The target is a DUF2313 domain-containing protein from a Halanaerobiaceae bacterium, and the sequence used here may be a single domain of it. Its binding site combines nonpolar helical side chains with acidic residues and exposed backbone. The binder is a helical minibinder of 66 residues.

Target sequence: MSDVNDLSPERFPCPEDYEELLEQLRLMAGREERDLELYTFLIDQVTPQIGLQREDERFTTNRTVLRTNRDVTRRNLEILEETYRDLTGERIVPIRQRFILPISYRAGLERAIMHELNDAEIYRDMVLNLPQGNLTQVAIRLYTNTMMNIDRANFLFSRTTL

Starting binder: DEEEKEIVKKLAKKALRLYVFYDDEDSKKEAVKILKYLLKNYSSKEVEDGFKKKTNKVKQLLKLAE

Co-folded model of the target and the binder:
């Protein structure tokens, strides 16, 4: 099954060589950039909203949690950029991922959860299959950051009304 | 000639994998050993051409093998 065309695969194998590693870093950087755009959309949806005291408190909490996810996503992008620069001496050029505005906050949140779940599988595969060393530690940081984003996004989803 | 280029490319790839994916001293020594073998049997240009691009890790490995 070939899945590395403009329809980005949701899952692809742990890299086996240096060139595959570099390609995977660029792919994941593109996914993190796409998620930054998605979290920016979600933050905008809970800022500013109709409502008064009660709805303001909910939006404030949601906005704070979403900003945390965006900051973590930005940190993962930075980790990928640093790793690529350490390996190559060059600035990473992410492989751009298509981003289409969600039709709603709830739809966007569900998409973010699915994006993070797919990314977690990729990073987990790297944790499990890379030789023990510095690259494994990079993968662990990316994986655990992604898992925390998933937990926070699920918290948000559980409190979303139809 | 083309067969020799493929041998150099294959060994260069193996050396890079050992150097980049592993952190232990034995893997580093093996990567350097492969590069020294290549530099003994091929010109510096031929060995450098066996790498797709002369990235930082390639430069580091070549320096260790000189």
């Amino acid at each position: 099954m070939s899945d590395v065309n403009d329809l980005s695969p949701e899952r692809f194998p742990c890299p086996e060589d240096y060139e595959e590693l570099l390609e995977q870093l660029r792919l994941m950087a593109g996914r993190e950039e796409r998620d930054l755009e998605l979290y920016t959309f979600l933050i905008d949806q809970v800022t500013p909203q109709i409502g008064l005291q009660r709805e303001d408190e909910r939006f404030t909490t949601n906005r704070t949690v979403l900003r945390t996810n965006r900051d973590v996503t930005r940190r993962n992008l930075e980790i990928l950029e640093e790793t690529y620069r350490d390996l190559t001496g060059e600035r990473i050029v992410p492989i751009r991922q298509r981003f289409i505005l969600p039709i709603s906050y709830r739809a966007g949140l569900e998409r973010a959860i699915m994006h993070e779940l797919n990314d977690a599988e990729i990073y987990r595969d790297m944790v499990l299959n890379l030789p023990q060393g510095n690259l494994t530690q990079v993968a662990i940081r990316l994986y655990t950051n992604t898992m925390m984003n998933i937990d926070r996004a699920n918290f948000l989803f559980s409190r979303t009304t139809l | 000639d083309e067969e020799e280029k493929e041998i150099v490319k294959k060994l260069a790839k193996k050396a890079l994998r050992l150097y980049v994916f592993y952190d232990d001293e034995d893997s580093k020594k093996e990567a350097v050993k492969i590069l020294k073998y290549l530099l003994k049997n091929y010109s510096s240009k031929e060995v450098e051409d066996g790498f797709k691009k002369k990235t930082n890790k390639v430069k580091q490995l070549l320096k260790l093998a000189e």

All structures and outcomes here are computed, not measured.

At the start, the binder's first helix lies against target E16, D17 and Y18, and its end and the following loop reach the target stretch from L130 to L135. A later binder loop and the beginning of helix 4 also meet target Y18, along with L87 and T88. Each candidate is made from the best design so far and compared with it.

The first candidate changes V to Y at position 20, where the valine in helix 1 rests against target Y18. Predicted affinity is far lower, and the binder cannot be placed reliably. A phenol ring probably needs more room than there is beside the target's tyrosine.

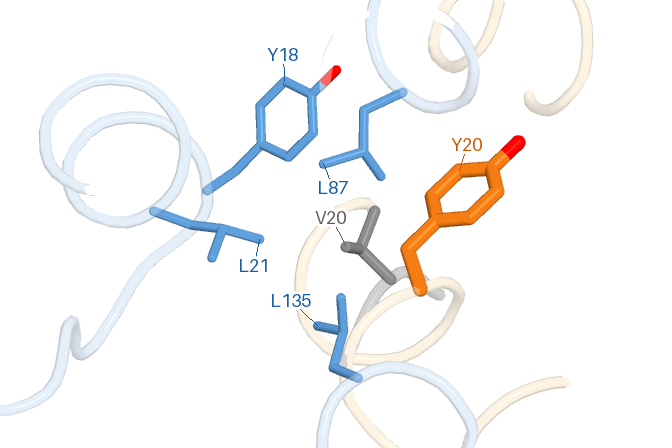
V to Y at position 20 is overlaid on the earlier pose, with the old side chain gray, the new one orange, and target Y18, L21, L87 and L135 blue. Each close-up shows one of several predicted models, with close polar atoms joined by dashes; the description keeps to bonds found in a majority of the models.

In helix 4, N to S at position 56 is paired with K to W at position 57. The asparagine touches target T88 and the lysine Y18 and L87, while their backbones hydrogen-bond to those of T88 and L87, respectively. The pair comes out far behind in the prediction, without a dependable binding mode. A bulky indole might disturb this close approach of backbones, though the serine could also be responsible.

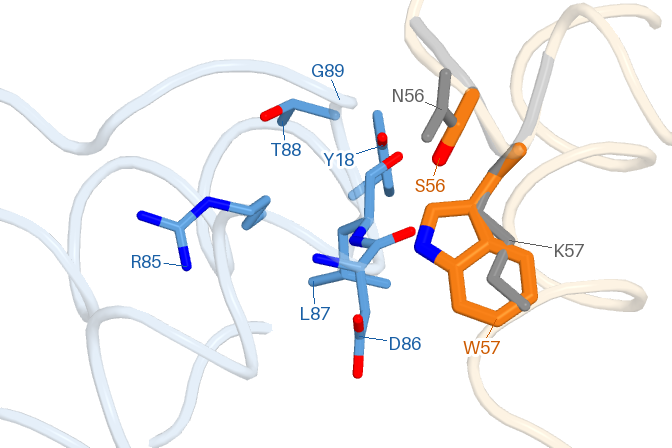
N to S at position 56 and K to W at position 57 are overlaid near target Y18, L87 and T88.

Binder K53, in the loop before helix 4, forms a salt bridge with target E90. Changing K to Y at position 53 is predicted to be harmless but no real help, so lysine stays. The tyrosine lies against target E19 and L22 instead, and this packing may roughly repay the lost charge pair.

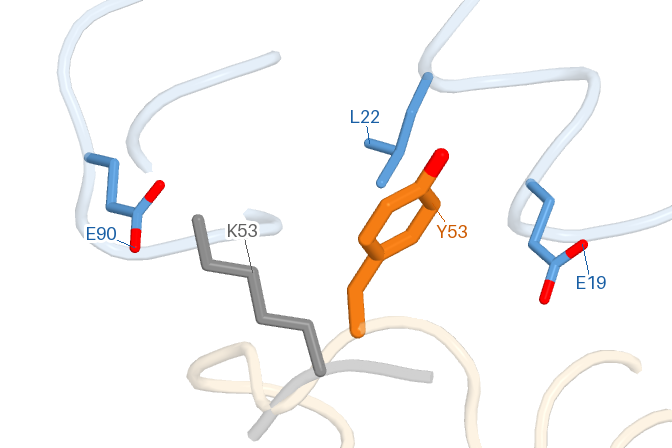
K to Y at position 53 appears with target E19, L22 and E90.

The substitution D to N at position 23 alters a loop residue that touches target G133 and hydrogen-bonds to the backbone of N134. It is predicted to be very harmful, leaving the complex ill defined. Since the side chains are similar in size, the charge may matter: a carboxylate generally accepts a backbone hydrogen bond more strongly than an amide does.

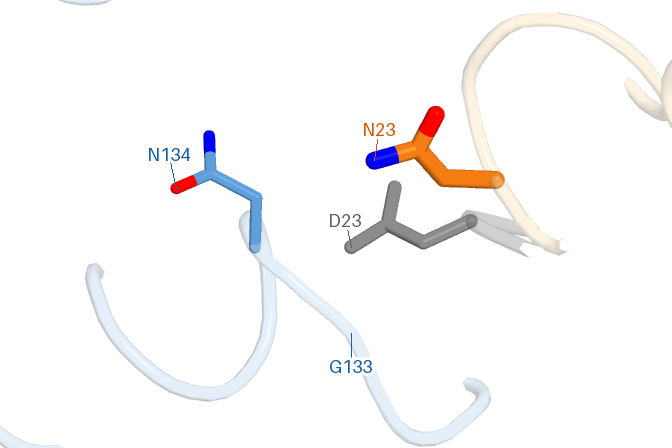
D to N at position 23 is superimposed beside target G133 and N134.

The next candidate combines K to E at position 13 with F to D at position 21, both in helix 1. The lysine forms a salt bridge with target D17, and the phenylalanine nestles among target E16, D17, L21, L130, P131 and L135. Predicted affinity is much lower, and no convincing arrangement emerges. Repulsion from D17 and a charge in a largely nonpolar pocket are both plausible causes.

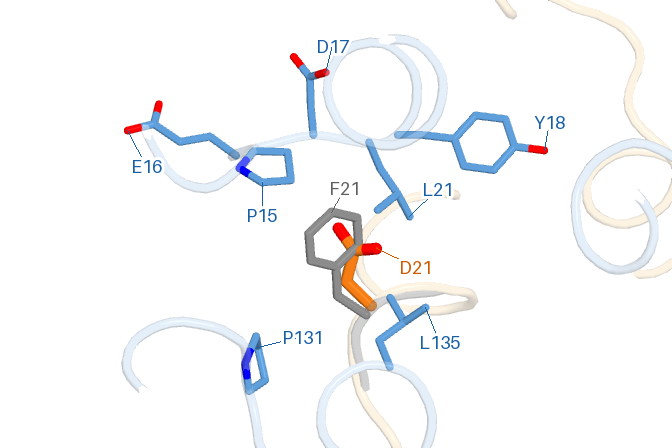
F to D at position 21 is overlaid among target residues including D17, L21, P131 and L135.

Binder T55, just before helix 4, hydrogen-bonds to target Y18 and fits against both Y18 and T88. With T to K at position 55, the candidate comes out far behind in the prediction and its placement is uncertain. A long, charged lysine probably cannot reproduce the threonine's short-range bond and compact fit.

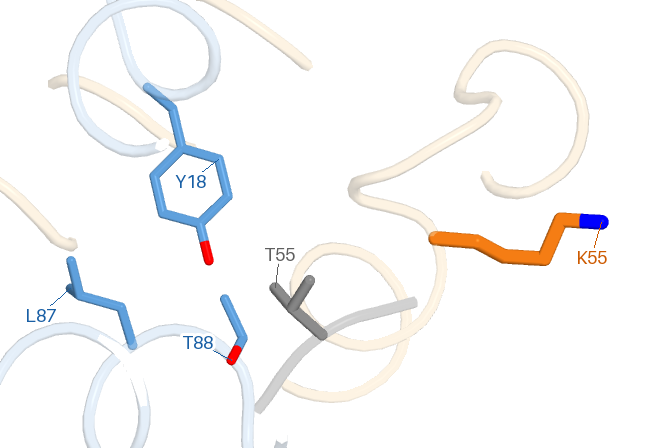
T to K at position 55 is laid onto the earlier pose by target Y18, L87 and T88.

F to M at position 21 comes together with K to R at position 52, altering the ring in the pocket by target L21 and L135 and a loop lysine touching target E19. The combination is predicted to be very harmful and yields no trustworthy complex. Flexible methionine may fill the pocket less well than a flat ring, but its effect cannot be separated from the arginine's.

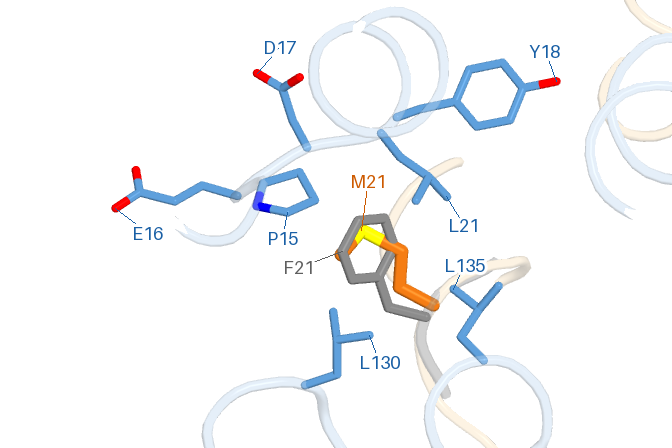
F to M at position 21 is superimposed near target residues including L21, L130 and L135.

A lone substitution, F to G at position 21, removes the side chain from that same pocket. Predicted affinity is far lower, with no settled position for the binder. This points to the phenylalanine as an anchor, although glycine may also weaken the helix.

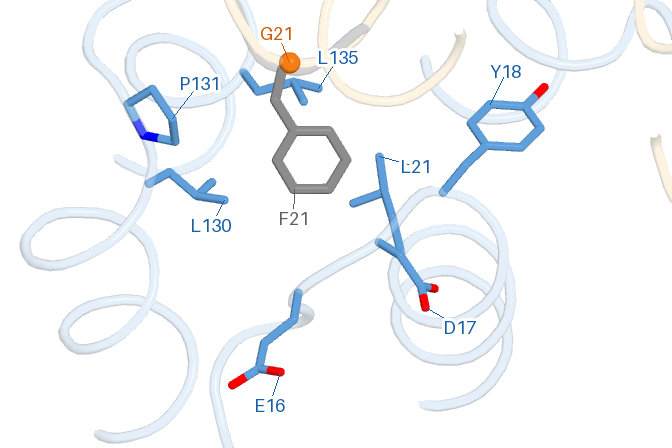
F to G at position 21 is overlaid among target residues including L21, L130, P131 and L135.

Elsewhere in helix 1, Y to F at position 19 removes a hydroxyl from a residue with no consistent target contact. The candidate comes out ahead in the prediction and becomes the best design so far. The phenylalanine makes no lasting contact either, so contacts do not explain the gain; an effect on the binder's own packing is possible.

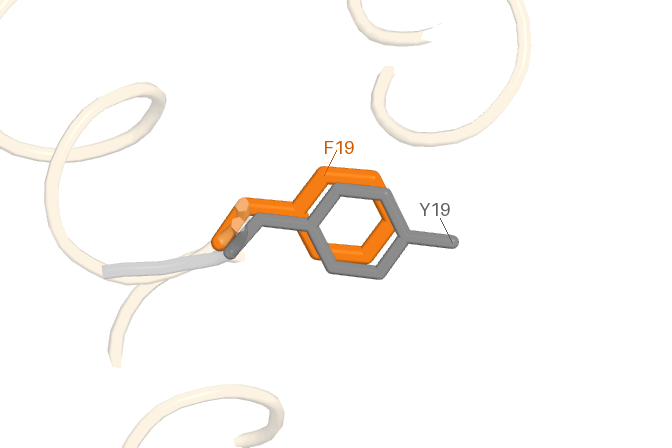
Y to F at position 19 is shown with no target residue near enough to draw.

With binder F19 carried forward, D to E at position 23 lengthens the side chain that meets target G133 and the backbone of N134. Predicted affinity is lower. Glutamate still touches G133 but loses the hydrogen bond, suggesting that reach matters here as well as charge.

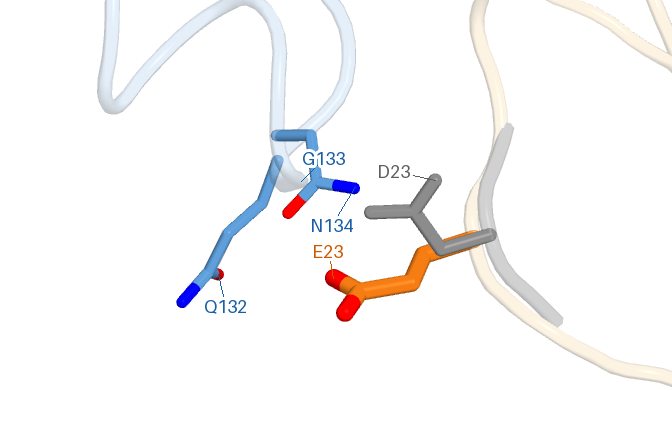
D to E at position 23 appears beside target Q132, G133 and N134.

Another candidate joins L to A at position 35, in helix 2, with D to K at position 49, in helix 3. Neither original residue regularly touches the target. The pair is predicted to be very helpful, and both substitutions enter the best design so far. The new residues also lack steady target contacts. Altered helix packing or a more positive binder facing an acidic site might contribute, but neither substitution can be credited alone.

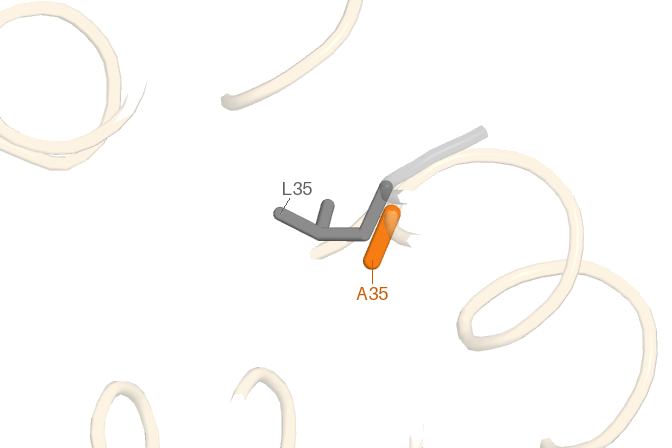
L to A at position 35 is shown with no target residue in drawing range.

In the loop before helix 4, K to Y at position 52 accompanies T to S at position 55. The lysine touches target E19, and the threonine engages target Y18 and T88. This candidate comes out far behind in the prediction, its binding geometry unresolved. Losing a positive charge near E19, or the threonine's methyl group, could account for that.

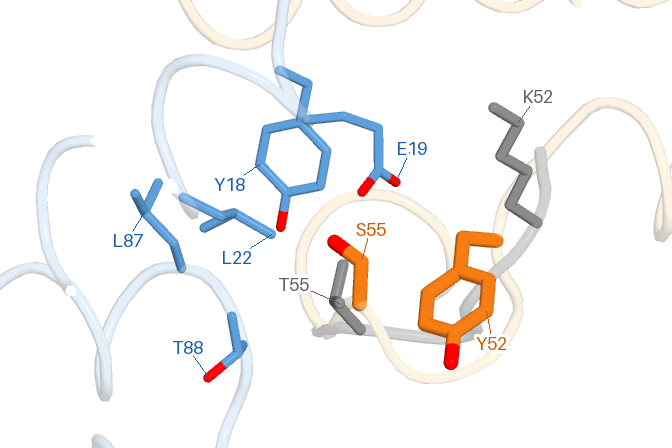
K to Y at position 52 and T to S at position 55 are overlaid near target Y18, E19, L22 and T88.

D to E at position 23 returns, now with K to S at position 52. The aspartate lies against target G133 and N134 and bonds to the latter's backbone, while the lysine meets target E19. Together they are predicted to be harmful substitutions. Glutamate keeps the hydrogen bond this time but no longer fits closely against N134, and serine only grazes E19. Across both glutamate candidates, a poorer fit seems a more general explanation than the broken bond, though serine may share the cost here.

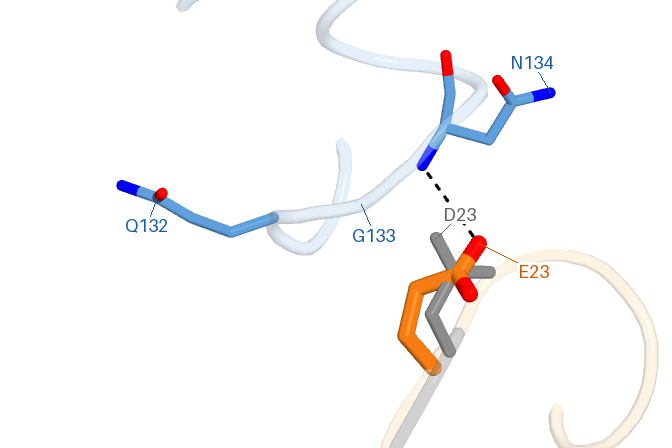
D to E at position 23 is drawn with target Q132, G133 and N134.

In helix 1, R to I at position 17 is combined with F to M at position 21. The arginine hydrogen-bonds to the backbone of target E16, at the edge of the phenylalanine's pocket. Predicted affinity is much lower, and the binder finds no clear seat. Isoleucine's side chain cannot donate that bond and methionine lacks the ring, so either loss may matter.

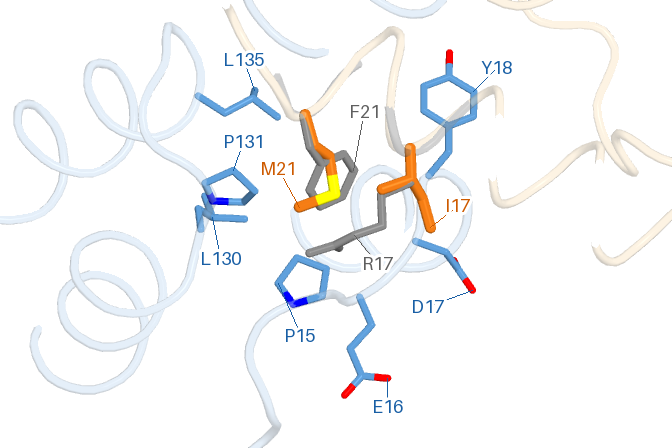
R to I at position 17 and F to M at position 21 are superimposed near target E16, D17, P131 and L135.

The following candidate carries D to G at position 23 and K to R at position 57. The aspartate holds target G133 and N134, and the lysine lies along target Y18 and L87. It comes out far behind in the prediction, with no reliable docking. Removing the carboxylate is a plausible cause, given the other results at position 23, but arginine's broader tip may also fit poorly.

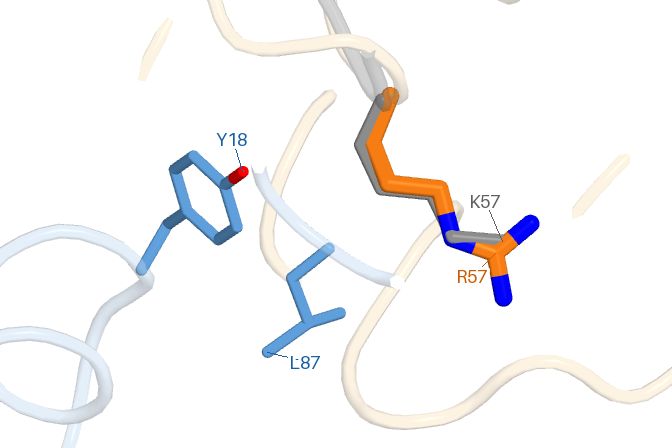
K to R at position 57 is overlaid beside target Y18 and L87.

In the best design so far, binder N56 touches target T88 and makes backbone hydrogen bonds with L87 and T88. Changing N to L at position 56 gives higher predicted affinity, and the substitution is kept. Leucine retains the backbone bond to T88, loses that to L87, and lies against both T88 and G89. The wider packing may explain the gain, perhaps aided by leucine's preference for helices.

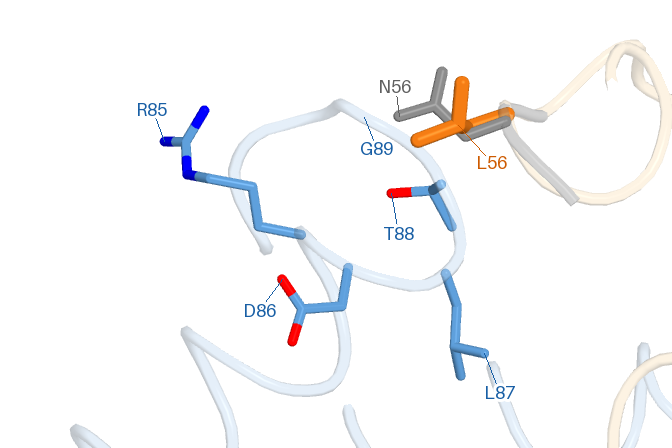
N to L at position 56 appears against target R85 through G89.

Next, L to P at position 56 replaces that leucine, which covers target T88 and G89 and bonds to the T88 backbone. The substitution is predicted to be very harmful, and the complex becomes uncertain. Proline has no backbone amide hydrogen to donate, so it probably disrupts the pairing with T88.

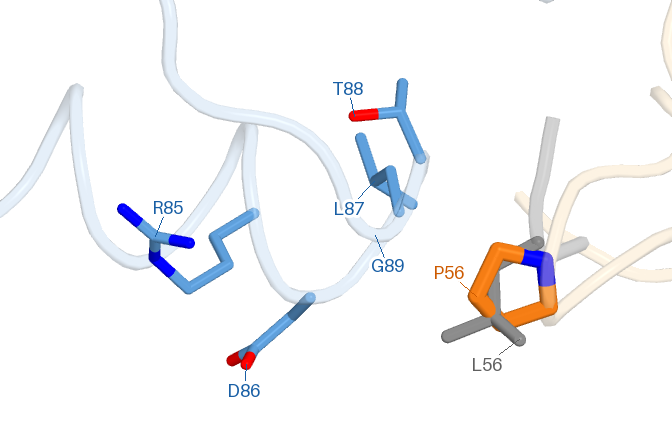
L to P at position 56 is laid onto the earlier pose by target R85 through G89.

T to S at position 55 is then paired with L to N at position 56, altering the threonine against target Y18 and T88 and the leucine against T88 and G89. Predicted affinity is far lower. Serine nevertheless keeps the threonine's contacts, asparagine resumes its former ones, and binder K53 gains a hydrogen bond to target Y84. Undoing the leucine's benefit probably explains part of the drop, and its size hints that the threonine's methyl group matters too.

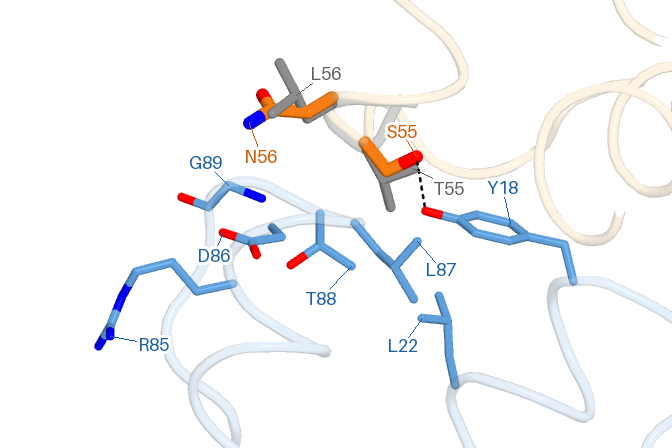
T to S at position 55 and L to N at position 56 appear near target Y18, L87, T88 and G89.

L to M at position 16, in helix 1, comes with V to Y at position 58, in helix 4. The leucine rests on target Y18, which the valine only brushes. The candidate comes out behind in the prediction. Methionine still meets Y18, but the new tyrosine has no steady target contact and binder K57 loses its packing against Y18. One or both substitutions may disturb the arrangement around that ring.

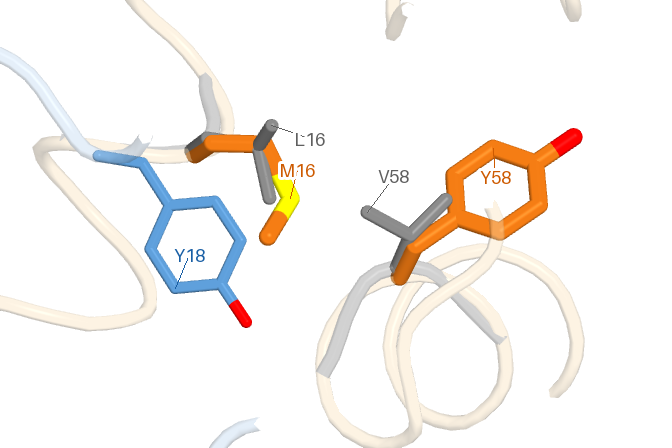
L to M at position 16 and V to Y at position 58 are shown with target Y18.

The best design overall carries Y to F at position 19, L to A at position 35, D to K at position 49 and N to L at position 56. Its predicted affinity is far higher than the starting binder's, and its interface is modelled with confidence.

Final binder: DEEEKEIVKKLAKKALRLFVFYDDEDSKKEAVKIAKYLLKNYSSKEVEKGFKKKTLKVKQLLKLAE

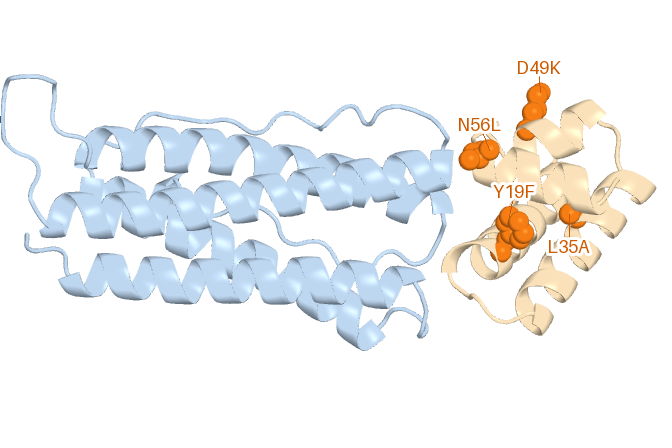
The final complex shows the target in pale blue and the binder in pale orange, with side chains that differ from the start as orange spheres.

The predictions favor a binder that surrounds target Y18 with L16, a compact V20, the hydroxyl and methyl of T55, and the long side chain of K57. They favor phenylalanine at binder position 21, in the pocket lined by target L21, L130, P131 and L135, and a short, charged aspartate at position 23 against the backbone of target N134. At the start of helix 4, they favor backbone pairing with target L87 and T88, with leucine at position 56 extending the contact to G89. Binder K13, R17 and K52 place positive side chains by target D17, E16 and E19, although their separate contributions are untested, while position 53 accepts lysine or tyrosine.

Away from the contact surface, the predictions prefer binder F19 and the combination of A35 with K49. They argue against a large ring at position 20, loss of the ring at 21, a neutral or longer side chain at 23, lysine and probably serine at 55, and proline at 56.